# Mutations in a nanobody designed against a bacterial plasmid stabilization system protein

The target was a bacterial plasmid stabilization system protein.

Target sequence: MWQVEYTKRFLKELAALPAEIKSRIEPIVFQFLESDNPFALGYLEKMKGYADKYKIRVGDYRIGLTVDAPTKTLICQRVAHRRDIYRIFP

Starting nanobody, numbered sequentially along the chain: DVQLQESGGGLVQAGGSLRLSCAASGSLSSFFVVGWWRQAPGKEREFVARIFLGDDAALADSVKGRFTISIDSAENTLALQMNRLKPEDTAVYYCFAIRRKQYWGQGTQVTVSS

Folding the sequences together gives this model.
């Protein structure tokens, strides 16, 4: 079973998103990612050039995650509009 | 390191009301999200309601207009007021809170008889 953690910055960024996008992201990060194999769910895309960085696309928004494989932990690091996310994550 | 304790569950007739409470071992204001999920027998756990940053509340469509979520700062408790209860509301209700990770209570049984 994989665990999910959240940075303060991620949670503040999520809280500030428009309600429609927030409602779509919340089930993913608070429910679905805590699974036996989150990589099989179809949400996680590996970021090119990084061993441990992934993203999730939800509409025009992107969630940046770090994978800590030894602890089976996904760390939700950032969430922002696709035009902004790659300046702040990784 | 965080403990959540639910109370207020029980047996109630359809159309009735119950008020659930959740007490935390630390200040509820230290969490970014607090809320309630429920699980009926043989079903997956289902979202009920949550408060983001203390004042941004959302409820599942199935409970809107019947349930109200609130924080009592003086008592340091999270509450779920459940009105016009239906048999379909029968479930174990879990308090949850989010800081760096998710924290869950042990659950309290709510049974709504027809």
């Amino acid at each position: 079973m994989w665990q999910v953690e959240y940075t303060k910055r991620f949670l503040k960024e999520l809280a500030a998103l428009p309600a429609e996008i927030k409602s779509r992201i919340e089930p993913i990060v608070f429910q679905f990612l805590e699974s036996d194999n989150p990589f099989a769910l179809g949400y996680l895309e590996k970021m090119k050039g990084y061993a441990d960085k992934y993203k999730i696309r939800v509409g025009d928004y992107r969630i940046g995650l770090t994978v800590d494989a030894p602890t089976k932990t996904l760390i939700c690091q950032r969430v922002a509009h696709r035009r902004d996310i790659y300046r702040i994550f990784p | 390191d965080v403990q959540l304790q639910e109370s207020g569950g029980g047996l109630v007739q359809a159309g009735g009301s119950l008020r659930l409470s959740c007490a935390a071992s630390g200040s509820l204001s230290s969490f970014f999200v607090v809320g309630w999920w429920r699980q009926a027998p043989g079903k997956e756990r289902e979202f009920v309601a949550r408060i983001f940053l203390g004042d941004d509340a959302a409820l599942a469509d199935s409970v809107k207009g019947r349930f109200t979520i609130s924080i009592d700062s003086a008592e340091n408790t999270l509450a779920l007021q459940m009105n016009r209860l239906k048999p379909e509301d029968t479930a174990v209700y879990y308090c949850f809170a989010i800081r760096r990770k998710q924290y869950w209570g042990q659950g309290t049984q709510v049974t709504v008889s027809s």

All structures and binding outcomes described here were predicted computationally, and none was measured experimentally.

## F32L and R50Y

Together, F32L and R50Y were predicted to weaken binding greatly. In CDR1, Leu32 lost the contact Phe32 had made with target Lys12. In CDR2, Tyr50 replaced the salt bridge from Arg50 to target Glu26 with a hydrogen bond and packing, and the binder shifted. The starting design was retained.

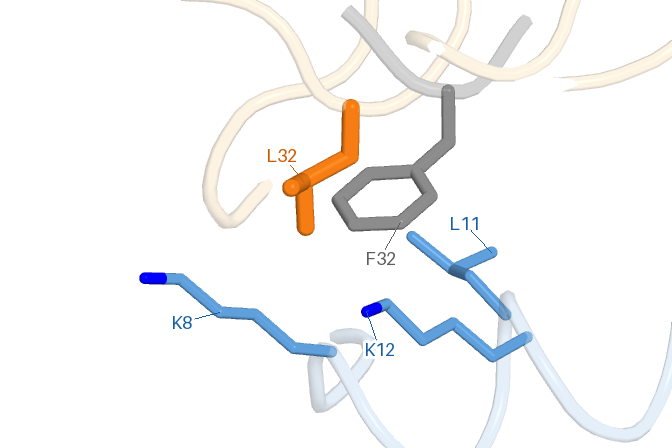
F32L beside target Lys8, Leu11 and Lys12, with the old side chain gray, the new one orange and target residues blue. Dashes in these pictures mark polar contacts in a single prediction; some don't hold up in repeat predictions, and the text doesn't count them.

## F52M and D55Y

The F52M/D55Y mutant gripped the target more tightly in the prediction. Met52 preserved the packing of Phe52 against target Leu14, Ala15, Lys22 and Glu26. Asp55 had lacked a stable partner, whereas Tyr55 lay against target Ala15. Covering this small nonpolar side chain may have helped, although neither mutation was tested alone. This mutant became the best design so far.

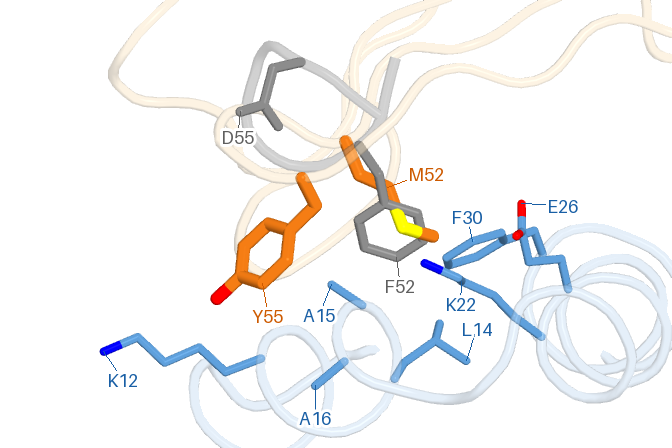
F52M and D55Y with target Leu14, Ala15, Lys22 and Glu26.

## F32E and R100K

With F32E and R100K, predicted affinity held roughly steady. Glu32 formed a salt bridge with target Lys12, against which Phe32 had packed. In CDR3, Lys100 lost the arginine's salt bridge to target Glu5 but kept the backbone hydrogen bond to target Tyr6. Gain and loss may have cancelled, and neither mutation was kept.

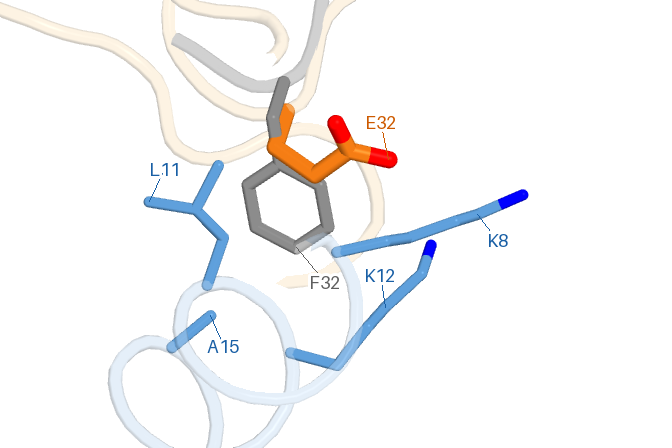
F32E with target Lys8, Leu11, Lys12 and Ala15.

## F32H and Y55M

F32H and Y55M were expected to weaken binding sharply and were discarded. His32 touched target Lys8 and Leu11 but no longer Lys12 or Ala15. Met55 did not reproduce the tyrosine's contact with target Ala15, and binder Met52 lost target Lys22 and Glu26, suggesting looser CDR2 packing.

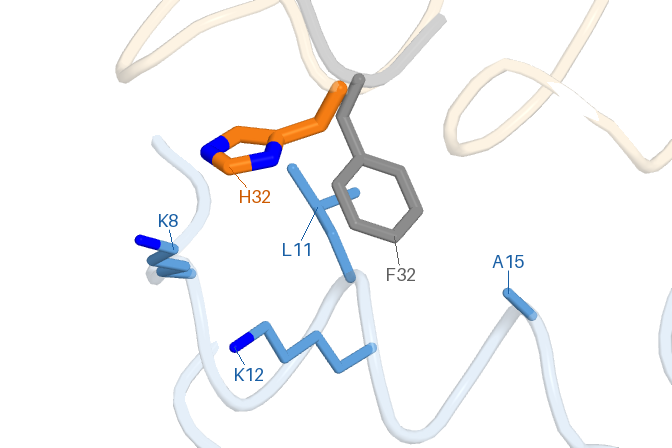
F32H with target Lys8, Leu11, Lys12 and Ala15.

## F32I and Y55L

The F32I/Y55L mutant had a much weaker modelled grip and was set aside. Ile32 retained only target Leu11, and Leu55 found no lasting contact. Binder Leu53 reached target Ala15, but this apparently did not make up for the lost aromatic packing.

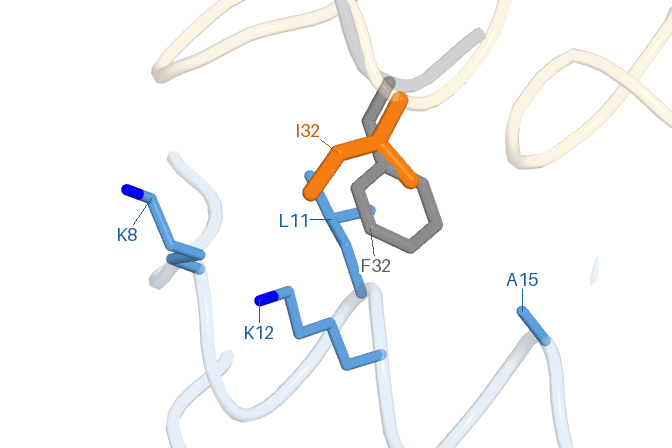
F32I with target Lys8, Leu11, Lys12 and Ala15.

## F32N, R50D and Q102L

When F32N, R50D and Q102L were introduced, computed affinity fell, and they were not kept. Asn32 touched only target Leu11. Asp50 paired with target Lys22 but placed a negative charge near Glu26, the arginine's former partner. Leu102 packed against target Phe30 but could not supply the glutamine's hydrogen bonds to target Tyr6 and the Phe30 backbone.

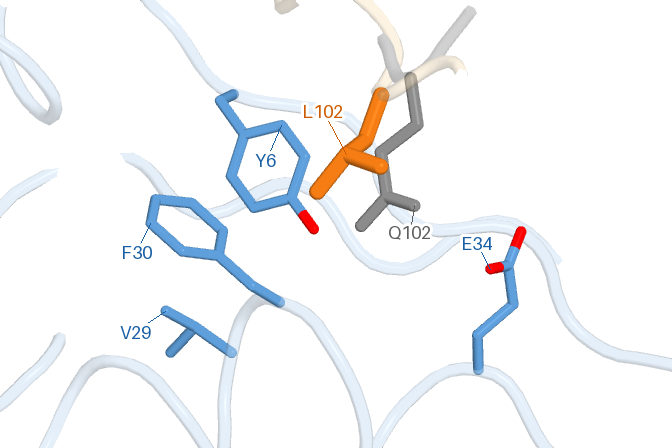
Q102L with target Tyr6, Val29, Phe30 and Glu34.

## M52E and D56N

M52E and D56N were predicted to impair binding severely and were dropped. The binder could not be placed reliably, so its new contacts were unknown. Plausibly, Glu52 was repelled by target Glu26, while neutral Asn56 could not maintain the aspartate's salt bridge to target Lys22.

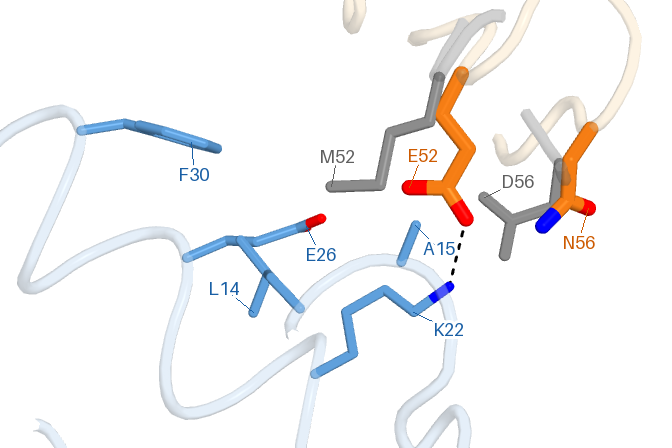
M52E and D56N with target Leu14, Ala15, Lys22 and Glu26.

## F32Y and R100H

The F32Y/R100H mutant was modelled to grip about as tightly as the best design so far and did not replace it. Tyr32 kept an aromatic ring against target Leu11 and Lys12. His100 lost target Glu5 but retained the backbone bond to Tyr6, suggesting that the arginine's salt bridge was dispensable.

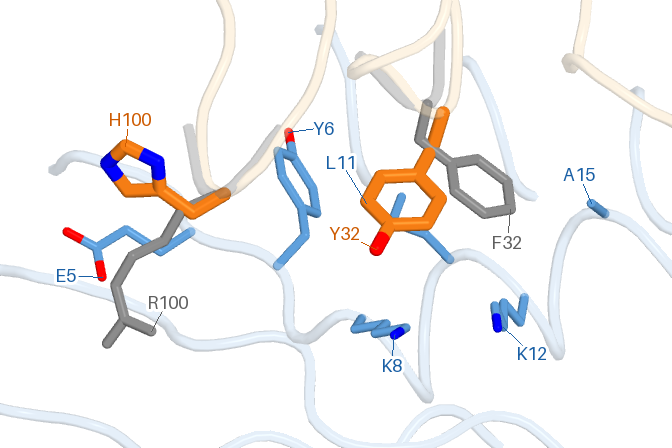
F32Y and R100H with target Glu5, Tyr6, Leu11 and Lys12.

## R50L and I98V

With R50L and I98V, predicted affinity dropped steeply, and neither was retained. Leu50 touched target Glu26 without complementing its charge, and binder Asp56 lost its salt bridge to target Lys22. The shorter Val98 kept target Tyr6 and Phe30 but no longer reached Leu11. The lost charge pairing was a plausible cause.

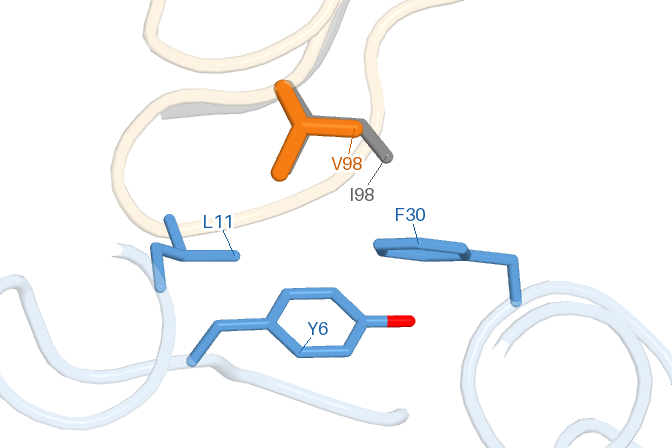
I98V with target Tyr6, Leu11 and Phe30.

## R50K and I98L

R50K and I98L were expected to weaken binding greatly and were rejected. Although both were conservative, no dependable arrangement of the complex emerged to explain the result. Lysine may have lacked the reach and hydrogen-bonding geometry that arginine offered near target Glu26, but an effect of Leu98 could not be excluded.

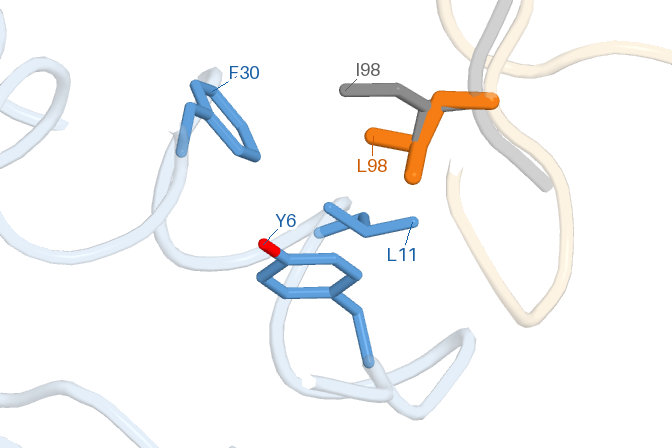
I98L with target Tyr6, Leu11 and Phe30.

## R50K, R100F and K101R

The R50K/R100F/K101R mutant held the target far less tightly in the prediction and was discarded. Its position was too uncertain to assign contacts. Phe100 could not have paired with target Glu5, but losing that salt bridge had been tolerated earlier, which cast more suspicion on R50K.

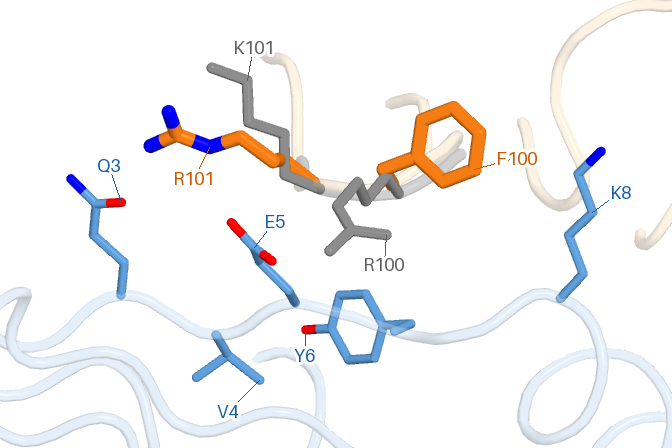
R100F and K101R with target Gln3, Val4, Glu5 and Tyr6.

## F32S, R50K and Y55E

After F32S, R50K and Y55E, computed affinity fell sharply, and the mutant was dropped. Lys50 still paired with target Glu26, and Glu55 paired with target Lys22 in place of binder Asp56. However, Ser32 touched only target Leu11, the tyrosine's packing on target Ala15 was gone, and binder Met52 lost target Lys22 and Glu26. Salt bridges alone appeared insufficient.

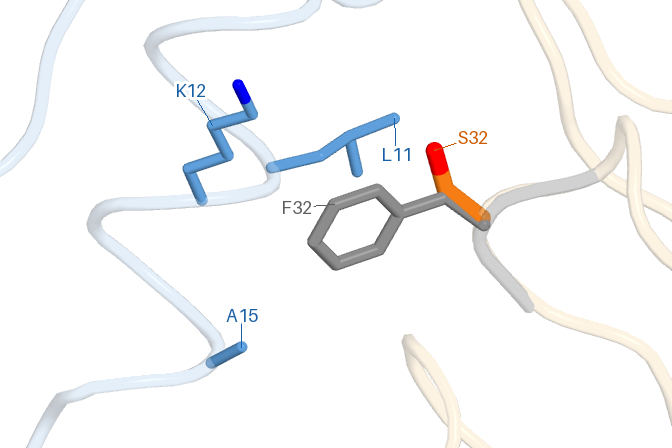
F32S with target Leu11, Lys12 and Ala15.

## I98A, K101R and Q102A

I98A, K101R and Q102A were predicted to strengthen binding. Whereas Lys101 had only grazed the target's strand, Arg101 hydrogen-bonded to its Gln3 and packed against its Glu5. Ala98 kept only target Phe30, and Ala102 gave up the glutamine's hydrogen bonds, while binder Val33 and Trp37 gained contacts with target Phe30 and Pro27, respectively. The smaller side chains may have let the binder settle closer, though individual contributions were unresolved. All three mutations were carried forward.

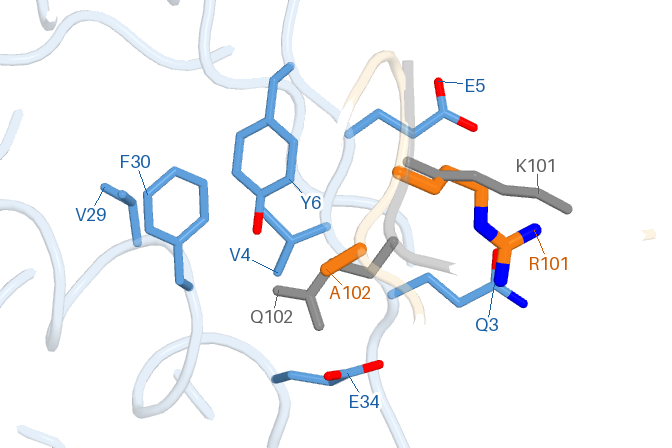
K101R and Q102A with target Gln3, Glu5, Tyr6 and Phe30.

## V33L and R101E

The V33L/R101E mutant had a far weaker predicted grip and was not kept. No reliable bound structure was obtained. Glu101 may have been repelled by target Glu5, where arginine had packed, and the larger Leu33 may have crowded target Phe30.

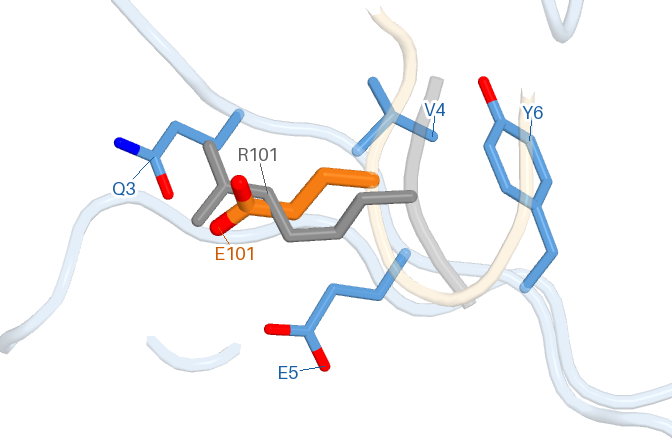
R101E with target Gln3, Val4, Glu5 and Tyr6.

## R50G and R100A

With R50G and R100A, modelled affinity declined steeply, and both were rejected. The mutations removed the salt bridges to target Glu26 and Glu5, respectively, although Ala100 kept the backbone bond to target Tyr6. Given the earlier tolerance at binder position 100, the loss of Arg50 seemed the likelier cause.

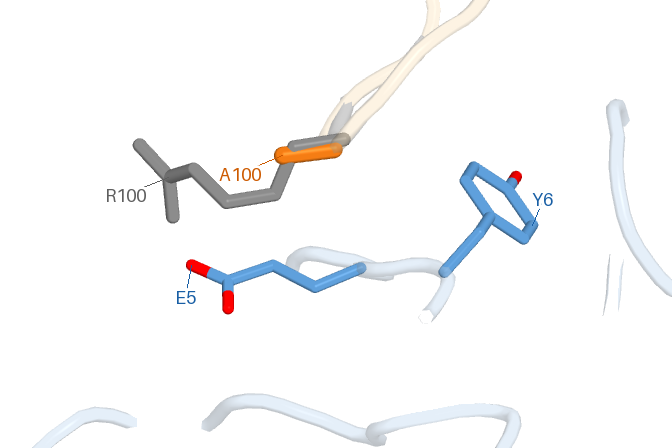
R100A with target Glu5 and Tyr6.

## L28I, F32A and M52Y

L28I, F32A and M52Y were expected to leave binding essentially unchanged and were not adopted. Binder position 28 had no stable target contact before or after. Ala32 retained only target Leu11, while Tyr52 kept the methionine's packing and added a hydrogen bond to target Glu26. Either these effects offset each other or both were small.

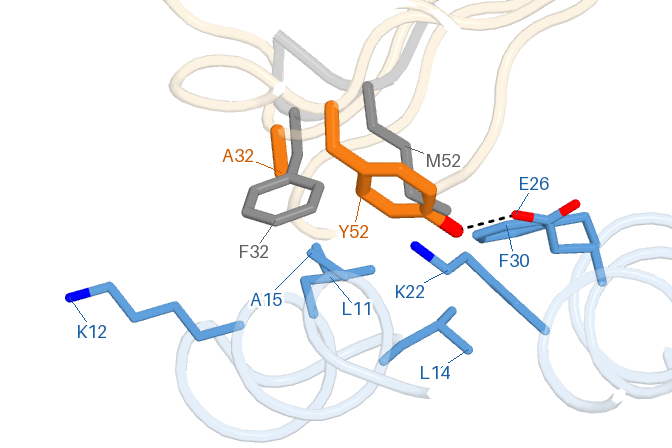
M52Y and F32A with target Leu11, Lys12, Ala15 and Glu26.

## R50M and Y55R

The R50M/Y55R mutant was computed to grip much less tightly and was discarded. Met50 merely brushed target Glu26 where arginine had formed a salt bridge, and Arg55 lost the tyrosine's contact with target Ala15. Binder Phe32 also came away from target Lys12 and Ala15, suggesting a wider loosening along the helix.

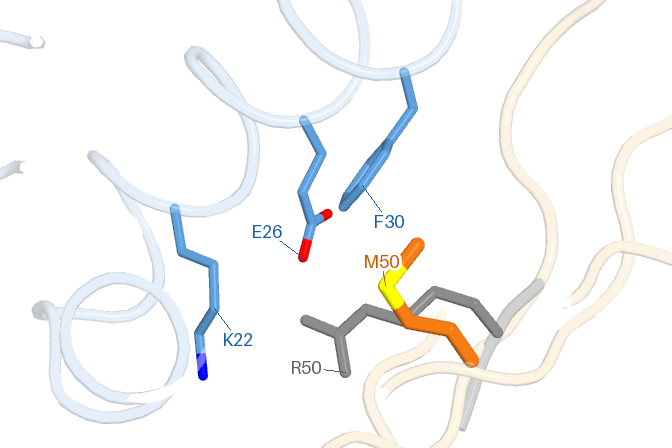
R50M with target Lys22, Glu26 and Phe30.

## M52Y and A58E

When M52Y and A58E were introduced, predicted affinity rose, and both were carried forward. Tyr52 again added a hydrogen bond to target Glu26. Ala58 had made no stable contact, but Glu58 took over the salt bridge to target Lys22 from binder Asp56. Binder Arg50 also gained a hydrogen bond to the backbone of target Ala19. The rearranged polar network probably suited these oppositely charged target residues, although neither mutation was isolated.

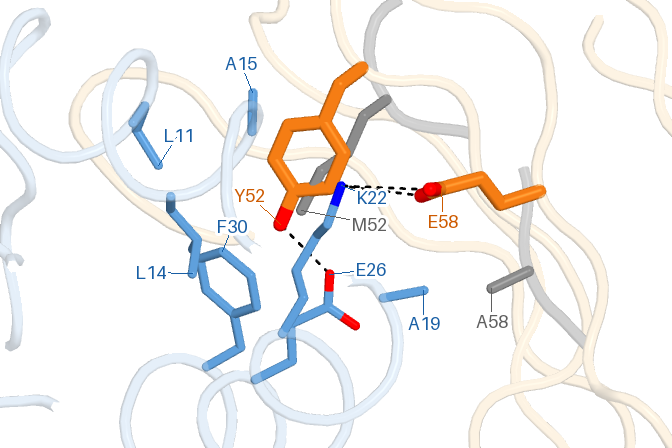
M52Y and A58E with target Ala15, Ala19, Lys22 and Glu26.

## Y52R and F96I

Y52R and F96I were predicted to weaken binding greatly and were not kept. The modelled complex was too uncertain to interpret. Arg52 would have brought positive charge into a partly nonpolar site beside target Lys22, and Ile96 removed a ring that had rested on target Phe30. Either could have been responsible.

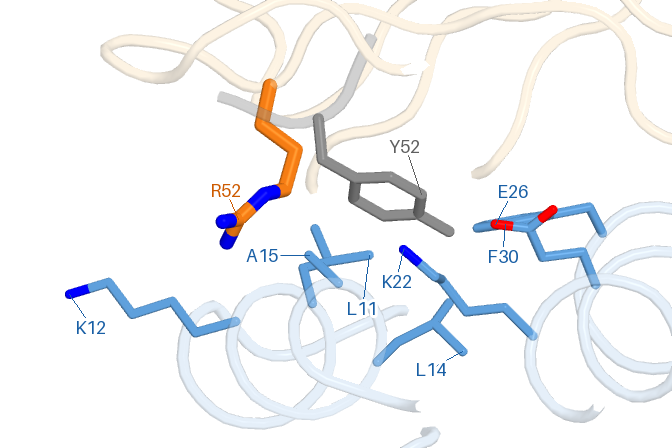
Y52R with target Leu14, Ala15, Lys22 and Glu26.

## The final design

The best design overall carried F52Y, D55Y, A58E, I98A, K101R and Q102A. It was predicted to bind far better than the starting nanobody, and its interface was modelled with confidence.

Final sequence: DVQLQESGGGLVQAGGSLRLSCAASGSLSSFFVVGWWRQAPGKEREFVARIYLGYDAELADSVKGRFTISIDSAENTLALQMNRLKPEDTAVYYCFAARRRAYWGQGTQVTVSS

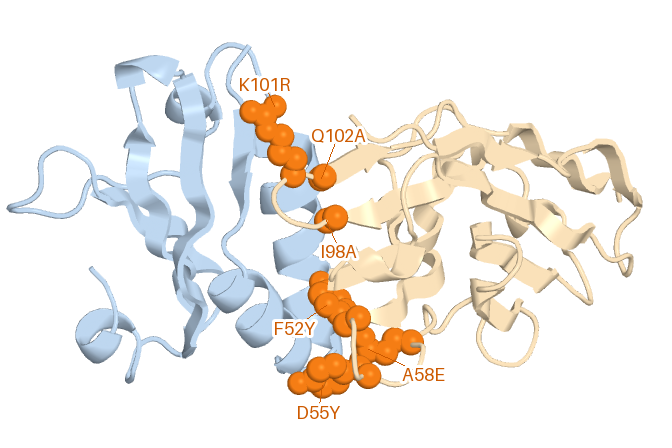
The final complex, with the target pale blue, the binder pale orange and side chains that differ from the start as orange spheres.

## What the predictions favored

Because mutations always came in groups, these preferences were inferred. In CDR2, the predictions favored Arg50 paired with target Glu26, and an acidic residue, finally Glu58, paired with target Lys22. They also favored a large uncharged residue at binder position 52, ultimately tyrosine, and Tyr55 over target Ala15 and Ala16.

In CDR3, the favored arrangement joined the backbone of residue 100 to target Tyr6, set Arg101 against target Gln3 and Glu5, and had alanines at 98 and 102. Binder Phe96, Ala98 and framework Trp104 gave target Phe30 nonpolar packing, while framework Trp37 met target Glu26 and Pro27. Binder Phe32 covered target Lys8, Leu11 and Lys12, although its side chain, like that of Arg100, was replaceable in some combinations.

The changes to avoid were replacing binder Arg50, even with lysine, replacing Tyr55, and placing a charge at position 52 or an acid at 101. Every mutant containing one of these had weaker predicted binding.